Student: A phenylalanine sits on a loop between helices of this target, a DUF86 domain-containing protein from Bacteroidota. How does a minibinder fit around it?

The target sequence is: MRDERVYMQDIIESIELIFNYIGEKTEFEFSQNLLIQDAVYRSFEIIGEATANLSEEFRQKYPEVEWRLMRAMRNKLAHEYFGISSQTIYNTVQQNLPVLLTKLRHIYLSL

The starting binder, 88 residues long, is: SDSPAFYLFKFYIALAAFYEGDEEVGYTREDLVEEGKETLAAFEDHPDKEIKAEVRENLDILENGPLSDDEIVAVAARIQQLYEELAQ

Here is the predicted structure of the unmutated complex.
Amino acid sequence: MRDERVYMQDIIESIELIFNYIGEKTEFEFSQNLLIQDAVYRSFEIIGEATANLSEEFRQKYPEVEWRLMRAMRNKLAHEYFGISSQTIYNTVQQNLPVLLTKLRHIYLSL
Amino acid sequence: SDSPAFYLFKFYIALAAFYEGDEEVGYTREDLVEEGKETLAAFEDHPDKEIKAEVRENLDILENGPLSDDEIVAVAARIQQLYEELAQ
Repeated sequence: MRDERVYMQDIIESIELIFNYIGEKTEFEFSQNLLIQDAVYRSFEIIGEATANLSEEFRQKYPEVEWRLMRAMRNKLAHEYFGISSQTIYNTVQQNLPVLLTKLRHIYLSL
Repeated sequence: SDSPAFYLFKFYIALAAFYEGDEEVGYTREDLVEEGKETLAAFEDHPDKEIKAEVRENLDILENGPLSDDEIVAVAARIQQLYEELAQ
């Protein structure tokens, strides 16, 4: 579906932007740079919104991707009560996002 | 397979989404219990037995009584802290 390809491209490009924004920064440097934090948080919001626009049928076809988690993160970064700490975001980007990107690229190439 | 630390992160996000009543994502109490059980399983062979014990304790809170807002907040805070300790 053309719409699914567009949403998947948005997700992949936003993940790539997150890597670019963080670059070589350490966790401490990231925690001190509010401008870069805001850019990373905005990218996660785009990821969550694009994920929400994917059809349920499409998401069920690829259960190896944590679609629900990706959607859930959208609201927690912007919200007040259970915010995700900058340390948690940094660690998630470094440890988990590369595997997710690989999975998403494989799916994207098959569309 | 995903690392044990990733299961702690997933568990935290589920707790937060449930507490905030995010209907679009739709985590239920049963979903929280399932995330907790998956997290506990991810630590079955982990060398730090204290992390497993803490996950078990927090899962017991979710399974076994009236689940107050203060309990959800406390569980979520502890699960995020465990993730941060492990991810270093």

Tutor: That is target F82, and binder helices 1 and 4 both rest against it. Helix 1 also covers a nonpolar patch around target L69, helix 4 meets the polar S85, T88 and N91, and a binder loop runs past target R68. These structures, like every change in binding we discuss, come from prediction and not from measurement.

Student: What does the mutation Y12F do in helix 1?

Tutor: Predicted binding is stronger. The tyrosine hydrogen-bonds to the backbone of target G83, whereas phenylalanine lies against target F82 and I84. A purely nonpolar ring probably suits those neighbours better. This design becomes the reference, the best so far, on which a new trial is built and judged.

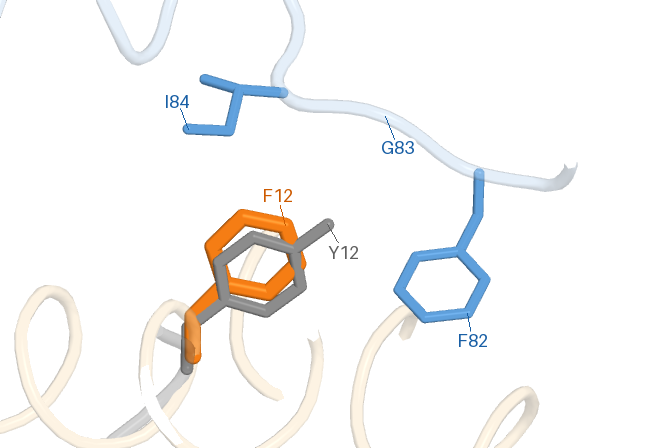
Y12F is shown with target F82, G83 and I84, the old side chain in gray, the new one in orange and target residues in blue. Dashes in these pictures mark polar contacts in a single prediction; the text counts only contacts that most of the models share.

Student: And K10N, in the same helix?

Tutor: The predicted effect is strongly negative. Lysine forms a salt bridge with target E66 and lies along L69, while asparagine only grazes L69. It seems to lack both the charge and the reach, so K10 stays.

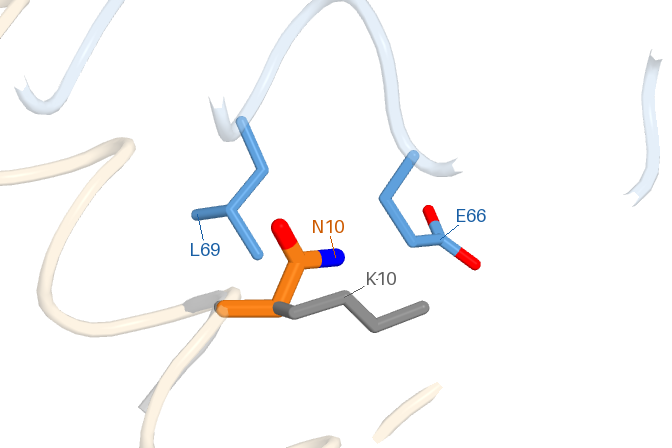
K10N is shown with target E66 and L69.

Student: What about Q80Y, in helix 4?

Tutor: Predicted binding is much weaker. Tyrosine keeps glutamine's hydrogen bonds to target T88 and the S85 backbone, and adds one to the S85 side chain. However, binder F9 loses contact with target L69 and T92, and binder F6 with E66. The bulky ring may shift how helix 1 sits.

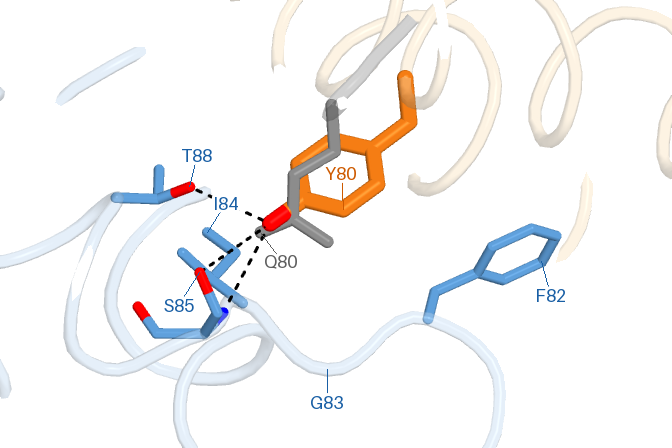
Q80Y appears beside target F82, I84, S85 and T88.

Student: How does F6M fare in helix 1?

Tutor: It is predicted to be harmful. Phenylalanine touches target E66, L69 and N96, but methionine retains only N96. A broad ring apparently spans this surface better than a narrow, flexible chain.

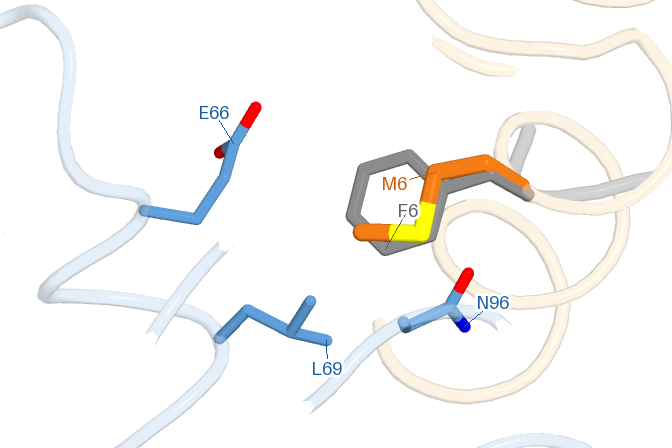
F6M is drawn with target E66, L69 and N96.

Student: Further along that helix, what does A17R do?

Tutor: Its predicted effect is negative. Alanine just brushes target A72 and K76, and arginine gains a hydrogen bond to the A72 backbone. The contacts do not explain the setback, though confining a long, charged side chain could be costly.

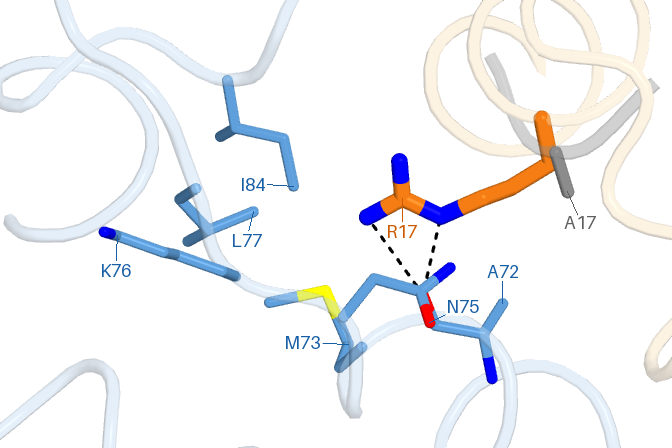
A17R appears among target A72, M73, N75 and K76.

Student: What happens with Y27Q, in the loop after helix 1?

Tutor: Predicted binding becomes far weaker. Tyrosine lies against target R68. Glutamine hydrogen-bonds to that arginine instead, but the backbone of binder V25 and G26 loses its bonds to it. The ring may hold R68 where the loop can grip it.

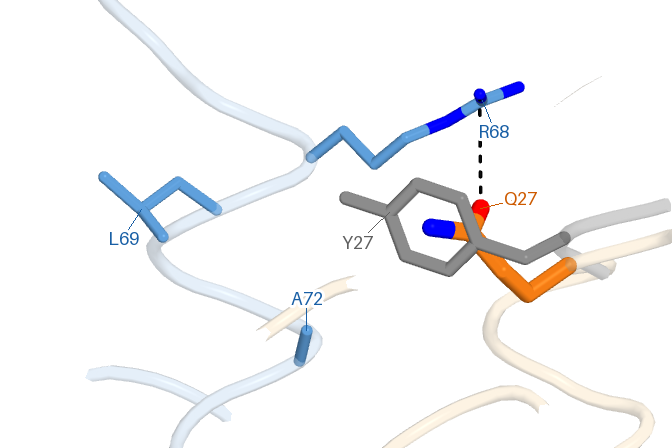
Y27Q is shown with target R68, L69 and A72.

Student: Back in helix 1, what about F9H?

Tutor: That is predicted to be very harmful. Phenylalanine nestles among target L69, M73, T88 and T92. With histidine, the binder cannot be placed reliably, so there are no new contacts to interpret. A polar ring is plausibly a poor match for the leucine and methionine there.

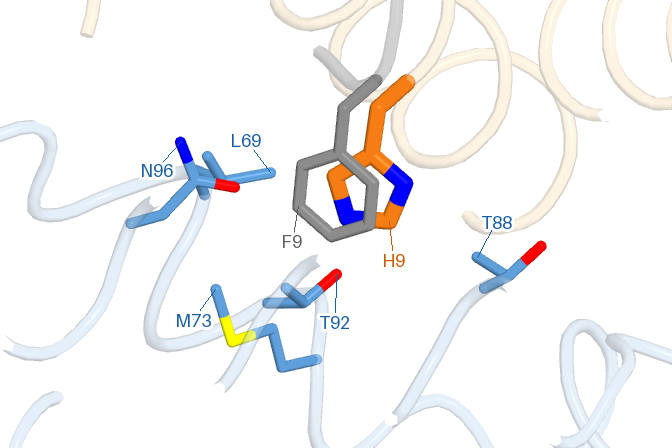
F9H is drawn with target L69, M73, T88 and T92.

Student: And the loop mutation Y27M?

Tutor: Predicted binding is weaker than for the reference. Methionine hardly reaches target R68, where tyrosine makes close contact. Taken with the glutamine trial, this suggests that the flat, charged end of the arginine prefers an aromatic face.

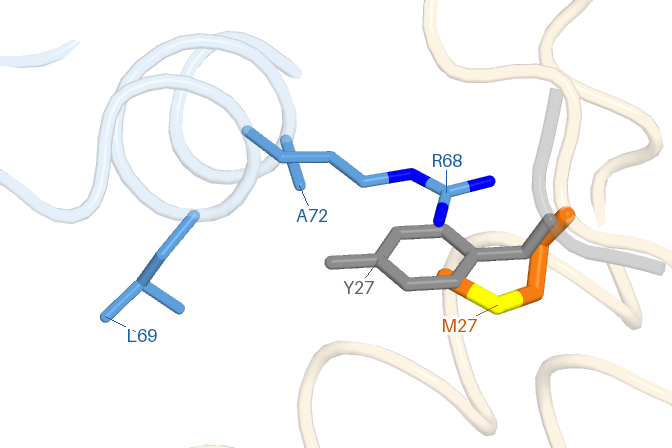
Y27M appears beside target R68, L69 and A72.

Student: What does Y19M do in helix 1?

Tutor: It is predicted to be harmless, with no clear gain. Tyrosine touches target Y81 and F82, and methionine keeps only F82, so the Y81 contact seems to matter little. The reference keeps its tyrosine.

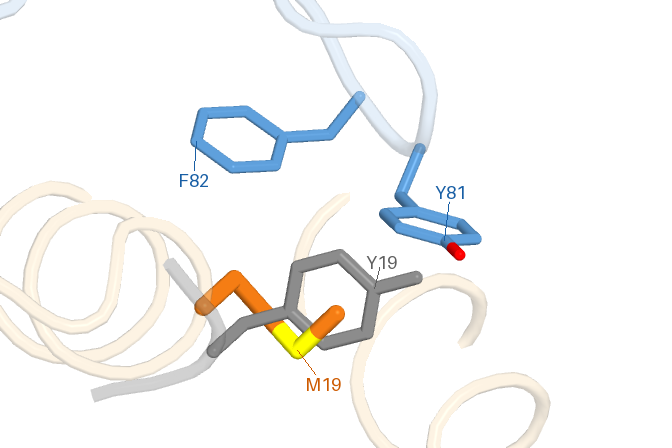
Y19M is shown with target Y81 and F82.

Student: How about I13T, in the middle of that helix?

Tutor: The predicted effect is large and negative. Isoleucine fits among target L69, A72, M73 and I84, while threonine reaches only L69 and A72. Elsewhere, binder Y83 gains a hydrogen bond to target T92, and binder Q80 loses its close fit against T88. The smaller, polar side chain probably leaves a hydrophobic hollow underfilled.

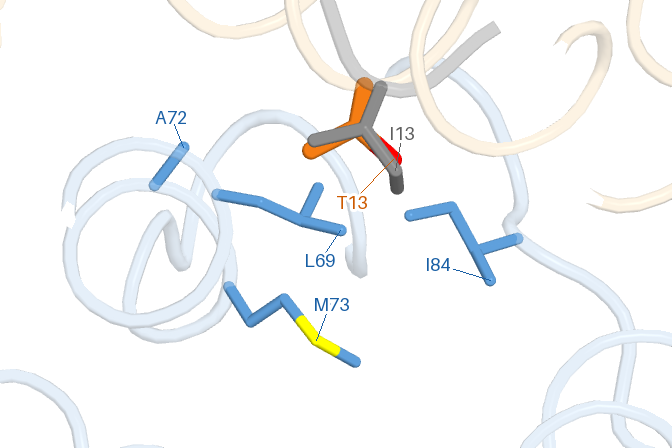
I13T appears among target L69, A72, M73 and I84.

Student: What about Q88N, at the binder's C-terminus?

Tutor: Predicted binding is about the same. Glutamine skims target Q95, and asparagine skims target E27, Q87 and N91. Neither appears to contribute much, and the mutation is not kept.

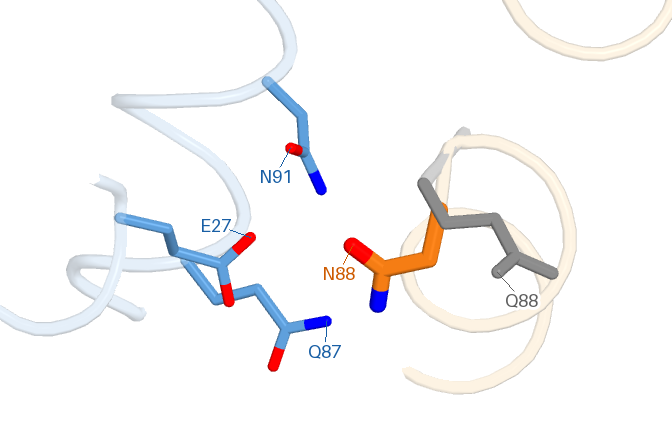
Q88N is drawn with target E27, Q87 and N91.

Student: And D45N, in a binder loop?

Tutor: The predicted effect is neutral, so the reference stands. Neither side chain makes lasting contact with the target, which is presumably why removing the charge matters so little.

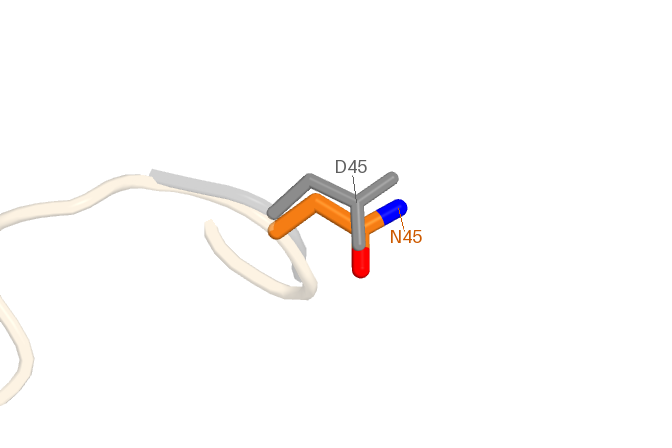
D45N is shown with no target residue near enough to draw.

Student: What happens with Y19A?

Tutor: This trial leaves predicted binding essentially unchanged. Alanine gives up target Y81 but still touches F82, as methionine does. The position seems not to need a large side chain, though alanine is not carried forward.

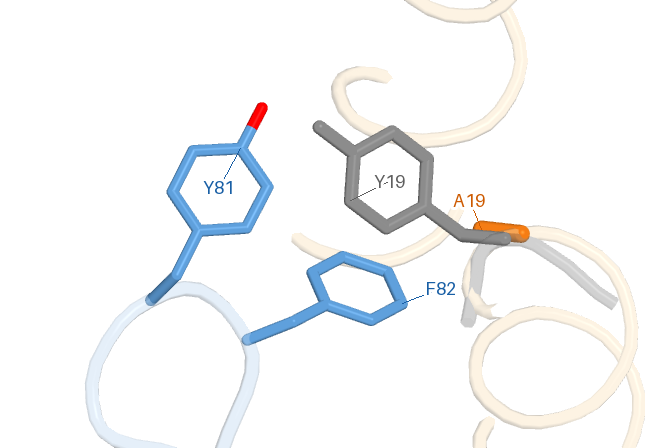
Y19A appears beside target Y81 and F82.

Student: In helix 4, how does Q80H fare?

Tutor: It is predicted to be very harmful. Histidine touches target I84 and still hydrogen-bonds to T88, but loses glutamine's bond to the S85 backbone. Binder Y83 also lets go of target N91 and the T92 backbone, and binder E24 trades its backbone bond to R71 for simple contact. As with tyrosine, a ring here seems to disturb the wider interface.

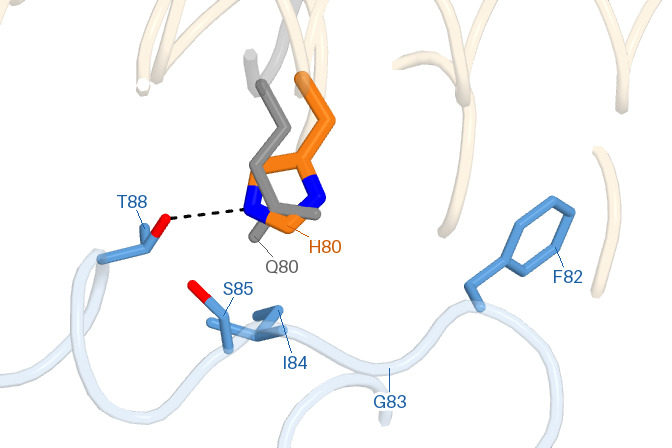
Q80H is drawn with target F82, I84, S85 and T88.

Student: One turn along, what does E84N do?

Tutor: The predicted effect is positive. Glutamate hydrogen-bonds to target S85 and T88, and touches Q87, bonding to it through the binder backbone. Asparagine instead rests against Q87 and T88 and hydrogen-bonds to T88 and N91, while binder Q80 gains a bond to the side chain of target S85. The shorter, neutral amide may let these neighbours share the polar surface better. E84N joins Y12F in the reference.

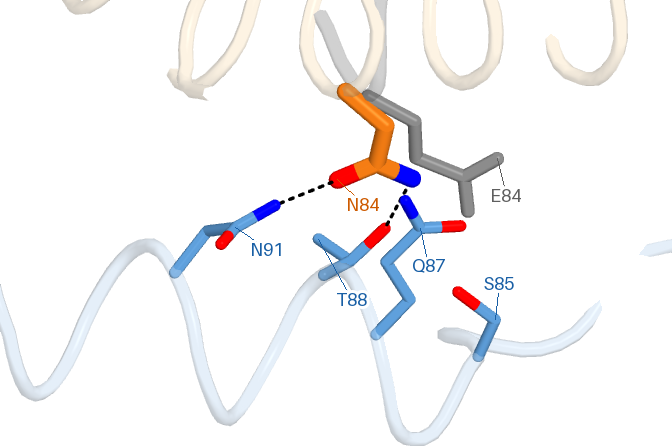
E84N is shown with target S85, Q87, T88 and N91.

Student: What about E20Q, at the end of helix 1?

Tutor: Predicted binding hardly moves. Although glutamate pairs with target K76 in the starting model, it has no stable partner in the reference, and glutamine only brushes target N75, K76 and F82. The charge looks dispensable, and the reference stays as it is.

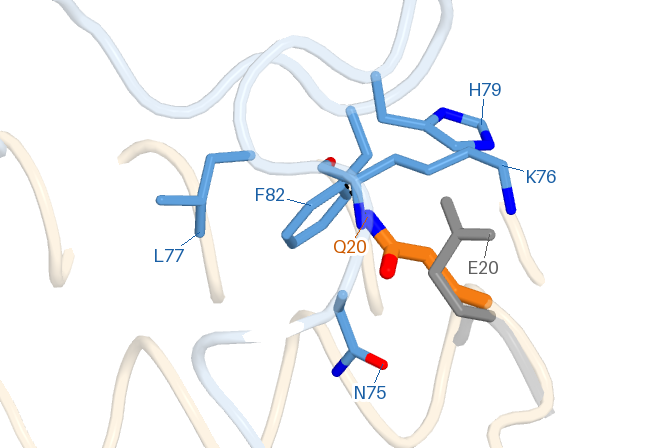
E20Q appears among target N75, K76, H79 and F82.

Student: And Q80E, in helix 4?

Tutor: It is predicted to be harmless, but brings no gain and is not adopted. Glutamate reproduces glutamine's hydrogen bonds to target S85 and T88, along with its fit against T88. Set beside tyrosine and histidine, it suggests that a slim, hydrogen-bonding shape matters more here than charge.

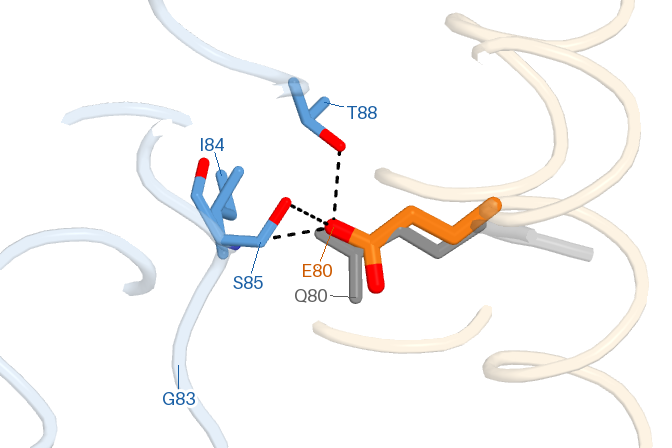
Q80E is drawn with target G83, I84, S85 and T88.

Student: What does V25P do in the loop after helix 1?

Tutor: There is no clear change in predicted binding. Proline has no backbone NH and loses valine's hydrogen bond to target R68, but it rests against R68 as well as R71 and A72. Binder F12 and D22 gain contact with target F82 and N75 respectively, and the binder's E24 backbone bonds to R74, while binder Q80 loses a bond to S85. The gains and losses may cancel, and valine stays.

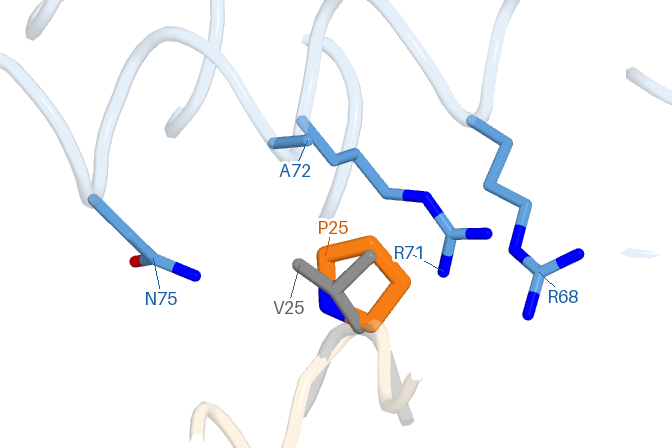
V25P is shown with target R68, R71, A72 and N75.

Student: Which design is best overall?

Tutor: The one carrying Y12F and E84N. Its predicted binding is much stronger than that of the starting design, and its interface is modelled with confidence.

Its sequence is: SDSPAFYLFKFFIALAAFYEGDEEVGYTREDLVEEGKETLAAFEDHPDKEIKAEVRENLDILENGPLSDDEIVAVAARIQQLYNELAQ

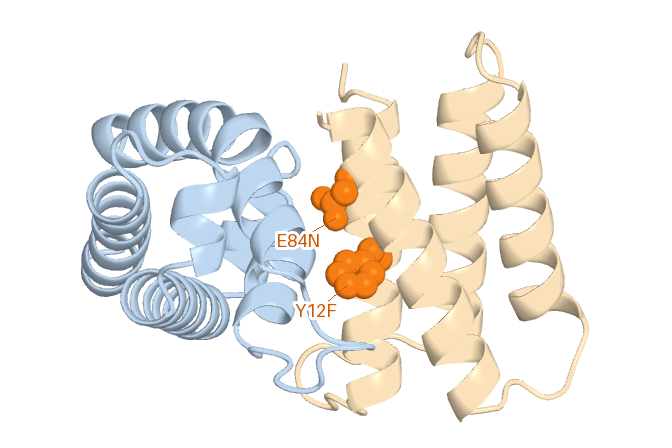
The whole final complex is shown with the target in pale blue, the binder in pale orange and the side chains changed by Y12F and E84N as orange spheres.

Student: So what does this target want from a binder?

Tutor: The predictions favor a nonpolar face on helix 1 over target L69, M73 and I84, with phenylalanines at binder positions 6, 9 and 12 and isoleucine at 13. Beside it, they favor lysine at 10 to pair with target E66, and an aromatic ring at 27 against target R68. On helix 4, they favor slim polar side chains facing target S85, T88 and N91: glutamine or glutamate at binder position 80, and asparagine at 84.

Binder positions 19, 20, 25, 45 and 88 tolerate the mutations tried. The predictions argue against polar replacements at 9 and 13, giving up the ring at 6 or 27, a short neutral residue at 10, arginine at 17 and rings at 80. They also suggest that a new hydrogen bond is a poor trade when it unsettles the contacts around it.